# Fitting a helical minibinder to a DUF86 domain-containing protein

The site on this DUF86 domain-containing protein posed a mixed chemical problem. Leucine and isoleucine side chains lay among glutamates and lysines on its helices, next to a loop with prolines and an accessible backbone. A binder had to cover the nonpolar surface while leaving the neighboring polar groups with either water or a partner.

Target sequence: MRRDIKLYVNDILDAILAIEKFVEGMNFEKFKRDDKTSSAVIRKFEIIGEATKHIPDEIRQKYPNIPWKEMAGFRDKLIHFYFGIKYELVWNTIKIELPELKNKIEKVLKELGGE

Starting minibinder, 70 residues: MRKEILEKVIELAERAANSPAGLPAFHFMRFNLLAAMIDYNERAPEDEKLSEEEKRKLLKRFEELYNELQ

The predicted pose of the binder on its target:
């Protein structure tokens, strides 16, 4: 059980790190125009969402400062079926939210390893 | 125009603090504030748009207000 949870948490961290690398050196206008990069970023957010769904409530309750519900719904929040990718929301999630989320996920992974 | 966002910060912090849901409501309202700031920037003149740093500061102010209201 704990090893499986650690794999899902590590998948979340790996996806965050990949997103940071994909957009390294970009500004919003370049990101918006780079369909390959923005599509790859969206796939990573889908991975975050899917991995989050496997995190049991017991763990979620131990880390209430992590927005588990919002993470599980990243795909639906960042992509509108009719309008496509919400580029500005995706970009600001990357620049504003991901750094804090990364730190919190790193803490979870470390504590799961020590417990 | 920025007055609108400052009022939204207060509104959403109060809604989060008054919600029986606790931290889930905080996370929900914080995300809504980010979305509201993005919507504001779509309408604002270029010289009134919020920078990424200003958005970060407003989210921090939201968190501070939420904590004060606890």

All structures and outcomes here were computed with a structure prediction model rather than measured, and real binding may differ.

The binder's second helix ran from the target's P64–P67 loop to its helical residues E88, L89 and N92, while the third helix lay against target K95 and I96. Each candidate was made from the current lead and compared with it, beginning with the starting design. Mutations always refer to the binder.

## The proline loop and the edges of the interface

H27F, in the second helix, was predicted to weaken binding. The histidine had hydrogen-bonded to the backbone of target P64 and rested against N65, I66 and P67, whereas the variant could not be placed reliably. Phenylalanine keeps a flat ring but has no nitrogen to form that bond, a likely reason for the loss.

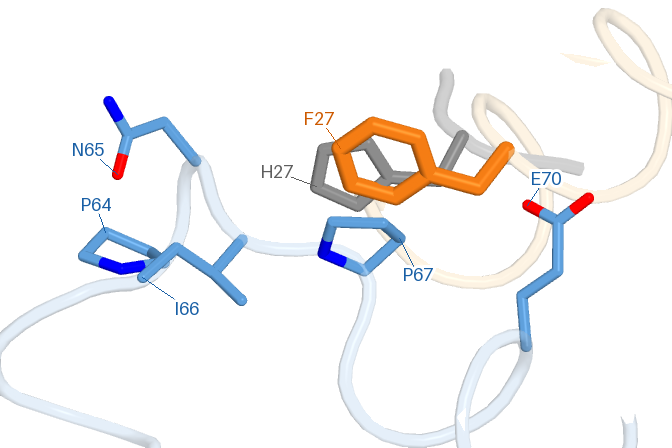
H27F beside target P64, N65, I66, P67 and E70, with the old side chain in gray, the new one in orange and target residues in blue. Here and below, any dashes link polar atoms that lie close in one sampled model; the description keeps to bonds found in a majority of the models.

E52D, in the third helix, also weakened predicted binding. The glutamate had made a hydrogen bond to target W91 and lain against K95. Aspartate carries the same charge on a shorter chain and may have fallen short of both, although its complex was too uncertain to show this.

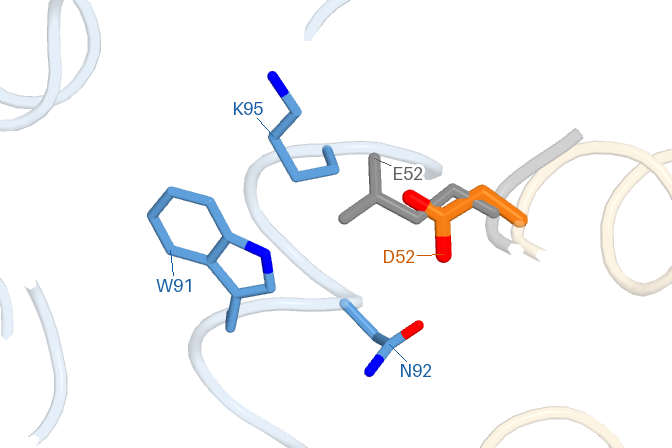
E52D with target W91, N92 and K95.

With L23F, in the second helix, binding was expected to weaken. Leucine had sat against the ring of target P64, and with phenylalanine no dependable arrangement emerged. A rigid aromatic group may have been harder to fit beside the loop than a flexible aliphatic one.

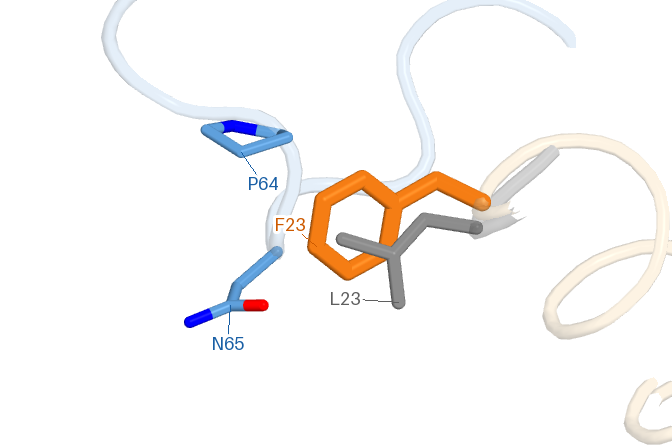
L23F laid onto the earlier design's pose, near target P64 and N65.

The H27V candidate was predicted to bind more weakly than the current lead. Its position on the target was unresolved, but valine could supply neither histidine's hydrogen bond to target P64 nor its flat face against the loop.

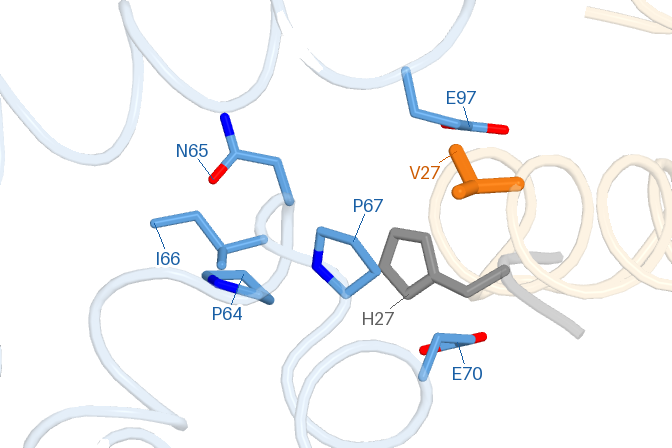
H27V with the target's P64–P67 loop, E70 and E97.

N41S, toward the end of the second helix, weakened modelled binding. The asparagine had only grazed target E88, and the serine variant gave no trustworthy complex. So slight a contact did not explain the result.

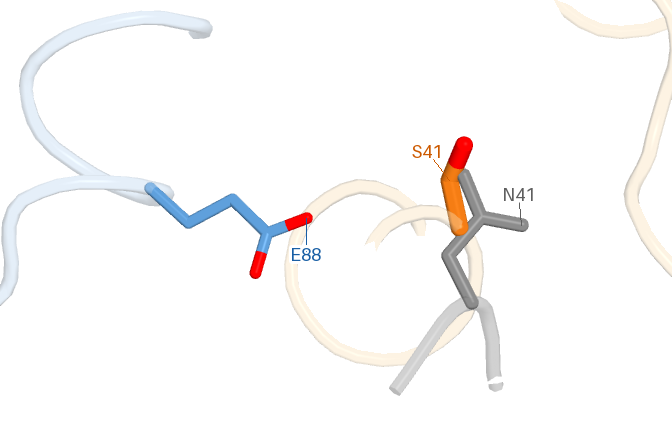
N41S superimposed on the earlier design's pose, with target E88.

F28E, in the second helix, left predicted binding essentially unchanged. Both residues merely brushed target E70, consistent with an edge position that accepted either a ring or a charge. The mutation was not adopted at this point.

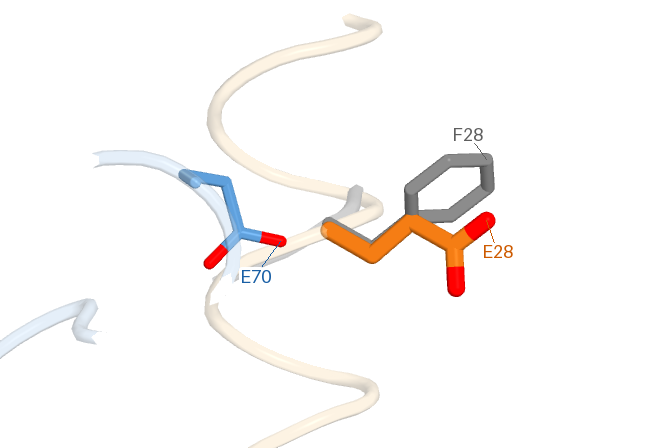
F28E next to target E70.

## The nonpolar center and its polar flanks

L34Y, midway along the second helix, was predicted to weaken binding. Leucine had nestled among target L89, N92 and E97. The tyrosine variant had no credible placement, perhaps because its longer ring and hydroxyl did not fit a space suited to leucine.

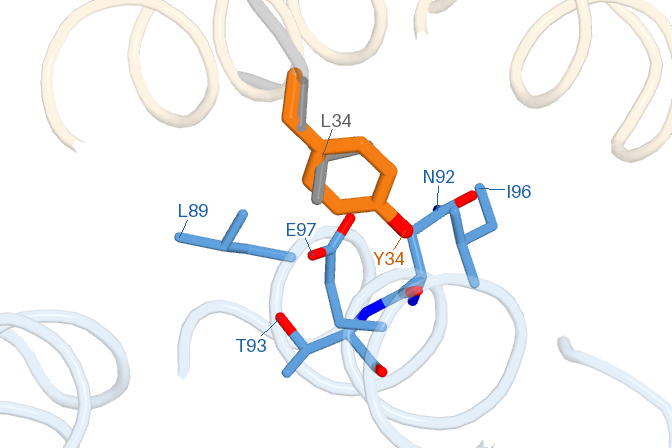
L34Y laid onto the earlier design's pose, among target L89, N92, T93, I96 and E97.

Weaker binding was also computed for H27D. The histidine's contacts with the target's P64–P67 loop gave way to an uncertain complex. Like phenylalanine and valine, charged aspartate has no side-chain hydrogen bond donor, so the results together suggested that this loop favored a ring able to donate to its backbone.

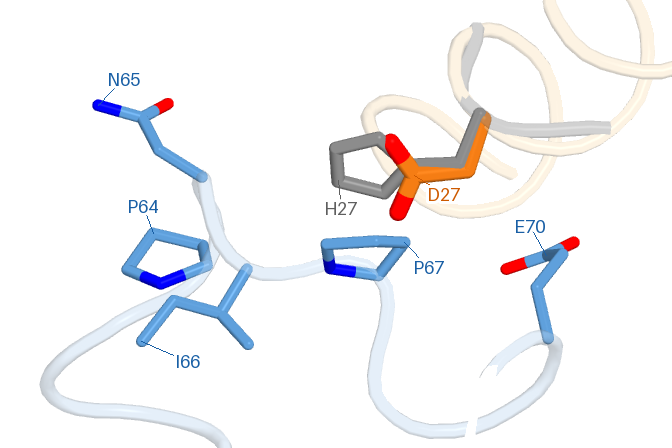
H27D overlaid on the earlier design's pose, beside target P64–P67 and E70.

E63Q, in the third helix, weakened binding in the prediction. The glutamate had lain close to target E100, so removing its charge might have been expected to ease repulsion. Instead the binder could no longer be placed with confidence, which the contacts did not explain. The starting design remained the current lead.

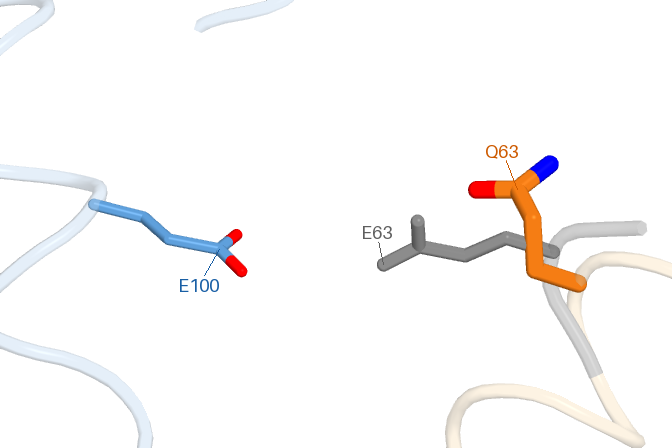
E63Q with target E100.

## The helical face from target E88 to I96

I38V, in the second helix, was predicted to strengthen binding greatly. Isoleucine had pressed against target E88, L89 and N92, while valine, shorter by one carbon, kept only E88 and L89. Binder N41 gained a hydrogen bond to target E88, and binder E42 no longer sat close to that like charge. The smaller side chain probably let the helix settle into a better polar arrangement, worth more than the contact it gave up. This candidate became the current lead.

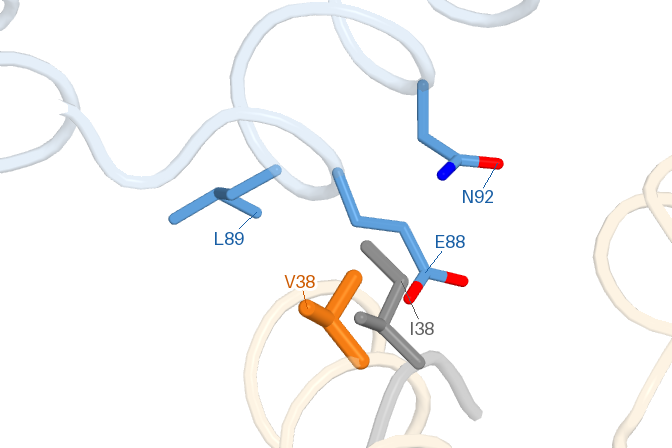
I38V against target E88, L89 and N92.

On that background, N41D sharply weakened predicted binding. Asparagine had been hydrogen-bonded to target E88, and the aspartate variant found no reliable seat. The two side chains are nearly the same shape, so the likely cause was chemical: an amide donor had become a negative charge facing another carboxylate. Serine, tried earlier, may have been too short to serve here.

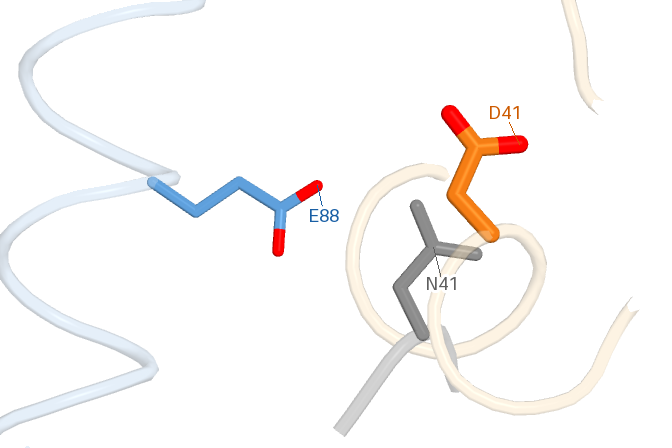
N41D with target E88.

Binding was expected to be much weaker with E52A. In the current lead, the glutamate had lain along target K95 and I96, but alanine made no lasting contact. Binder N41 also lost its hydrogen bond to target E88, and binder K55 lost its salt bridge to the same residue. Meanwhile binder V38 met target N92, and binder E42 again approached target E88. This resembled the starting arrangement, suggesting that a longer side chain at position 52 helped to position both helices.

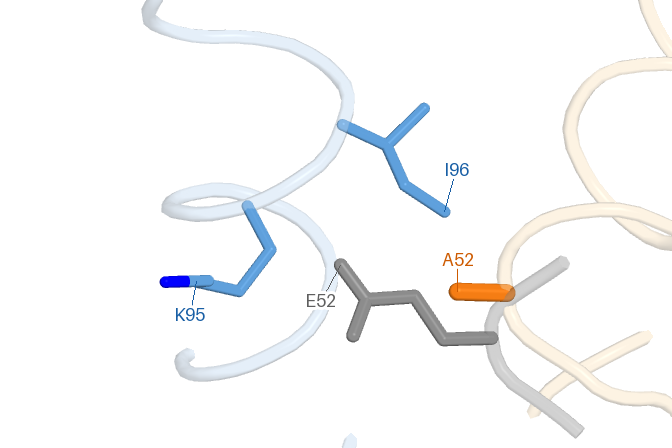
E52A with target K95 and I96.

## The rims near target E70 and K95

F28E, now made alongside V38, was predicted to strengthen binding. Position 28 formed a backbone hydrogen bond with target E70 both before and after, so the contacts did not account for the gain. The mutation was carried forward. Its earlier neutral result showed that an outcome could depend on the rest of the design.

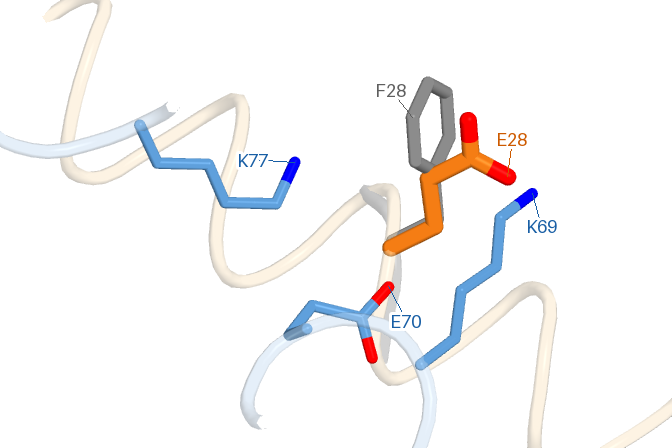
F28E with target K69, E70 and K77.

L50V/E52L, spanning a binder loop and the third helix, strengthened modelled binding further. Position 50 had no persistent target contact with either residue. L52 kept the glutamate's contacts with target K95 and I96 and added N92, while binder L59 came to rest on target I96. Leucine plausibly suited the nonpolar surface formed by isoleucine and the carbon chain of lysine, but neither mutation was tested alone. Both joined the current lead.

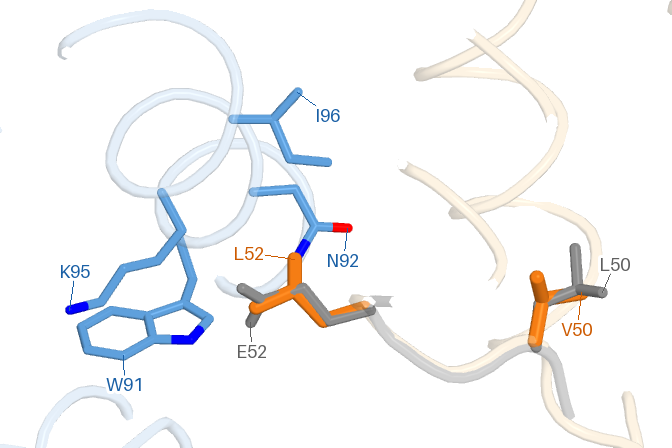
L50V/E52L with target W91, N92, K95 and I96.

## The second helix and the outlying positions

R30Y/V38L, both in the second helix, was predicted to weaken binding greatly. Arginine's salt bridge with target E97 was replaced by a tyrosine hydrogen bond and packing against that residue. L38 still touched target E88 and L89, but binder L34 lost contact with target N92. The missing charge, the restored bulk at position 38, or both could have been responsible.

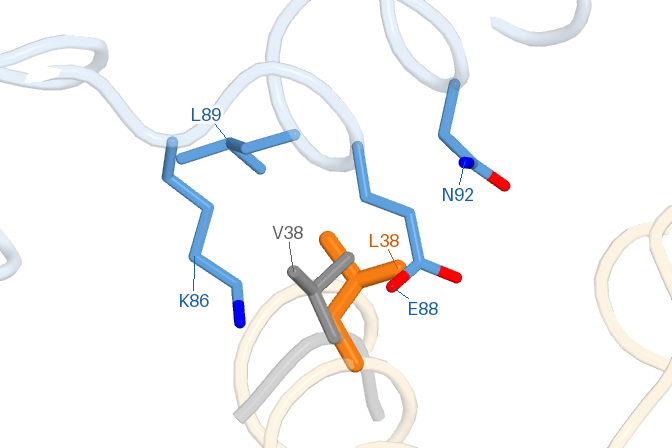
V38L with target K86, E88, L89 and N92.

F31W, in the same helix, made no appreciable difference to predicted binding. Phenylalanine had contacted target E70, K77 and L89, and tryptophan extended this to F74 and L78. Binder L34, however, lost its contact with target N92, which may have offset the wider coverage. The current lead kept F31.

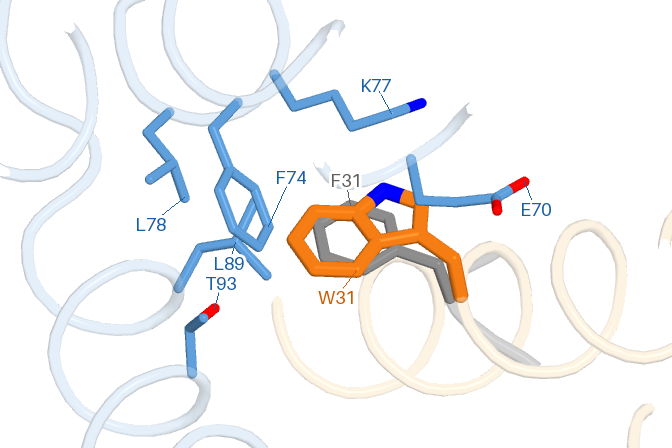
F31W among target E70, F74, K77, L78, L89 and T93.

Computed binding held steady with E53D, in the third helix. Neither residue engaged the target consistently and the charge was conserved, so there was probably little to disturb. The mutation was not retained.

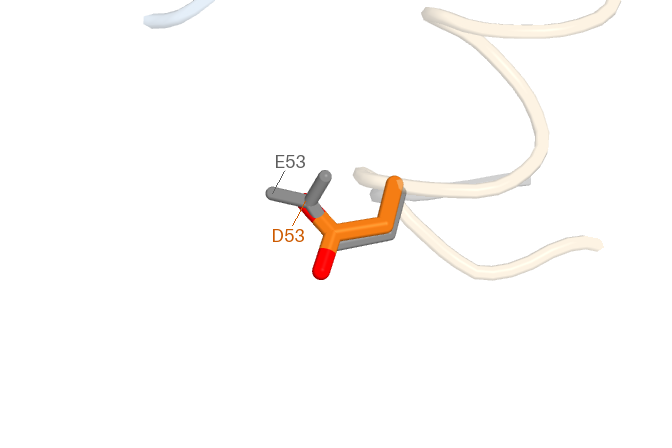
E53D, with no target residue close enough to be drawn.

For R30Q, the prediction was far weaker binding. Arginine had paired with target E97, and with glutamine the complex became too uncertain to interpret. Glutamine can form hydrogen bonds but is shorter and neutral. Together with the tyrosine-containing candidate, this suggested that a neutral partner was a poor substitute for the salt bridge.

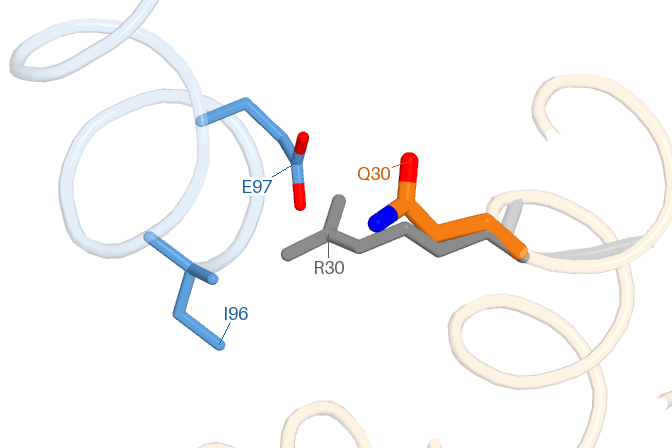
R30Q laid onto the earlier design's pose, near target I96 and E97.

L23K/D47S, in the second helix and a binder loop, left expected binding about the same. Lysine preserved leucine's contact with target P64, presumably through its flexible carbon chain, and added a hydrogen bond to target N65. Position 47 made no stable target contact in either form. A hydrogen bond at the rim competes with water and may have added little. Neither mutation was kept.

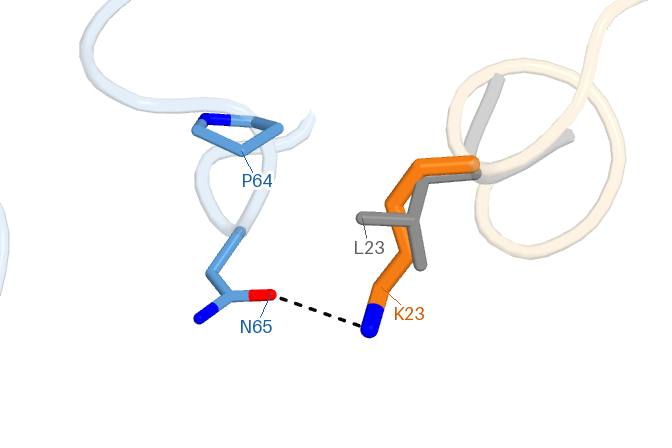
L23K beside target P64 and N65.

## The interface as a whole

The best design overall carried F28E/I38V/L50V/E52L. Its interface was modelled with confidence, and it was predicted to bind far more strongly than the starting design.

Final sequence: MRKEILEKVIELAERAANSPAGLPAFHEMRFNLLAAMVDYNERAPEDEKVSLEEKRKLLKRFEELYNELQ

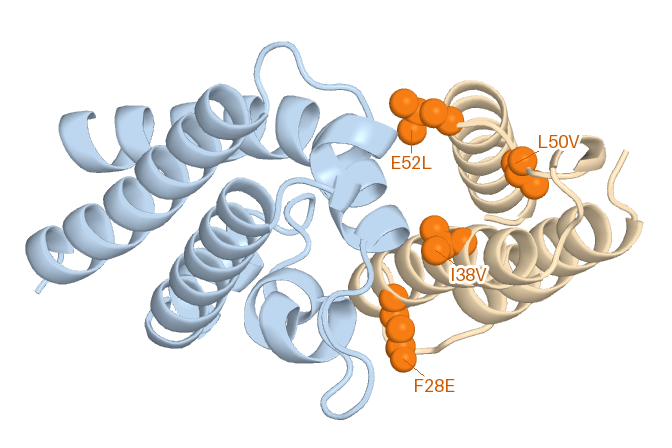
The whole final complex, with the target in pale blue, the binder in pale orange and the side chains that differ from the start as orange spheres.

The predictions favored a nonpolar strip held between specific polar contacts. On the binder's second helix, these contacts were H27 against the backbone of target P64, a long, positive R30 opposite target E97, and the neutral amide of N41 beside target E88. Between them, binder F31, L34, A35 and V38 covered target L89, with leucine preferred to tyrosine at 34 and compact valine preferred to isoleucine at 38. At the edge, glutamate was favored at 28 once V38 was present.

On the third helix, the favored design placed L52, R56 and L59 against target I96. Binder K55 paired with target E88 and hydrogen-bonded to target N92, and binder R56 bonded to the backbone of target K95, although positions 55, 56 and 59 were never varied.

The predictions argued against replacing the binder's H27, neutralizing R30 or E63, putting an acid or serine at 41, shortening position 52, or introducing aromatic bulk at 23 or 34. Extra contacts alone did not ensure stronger predicted binding. What the predictions favored was side chains sized so that the packing and the polar pairs could form together.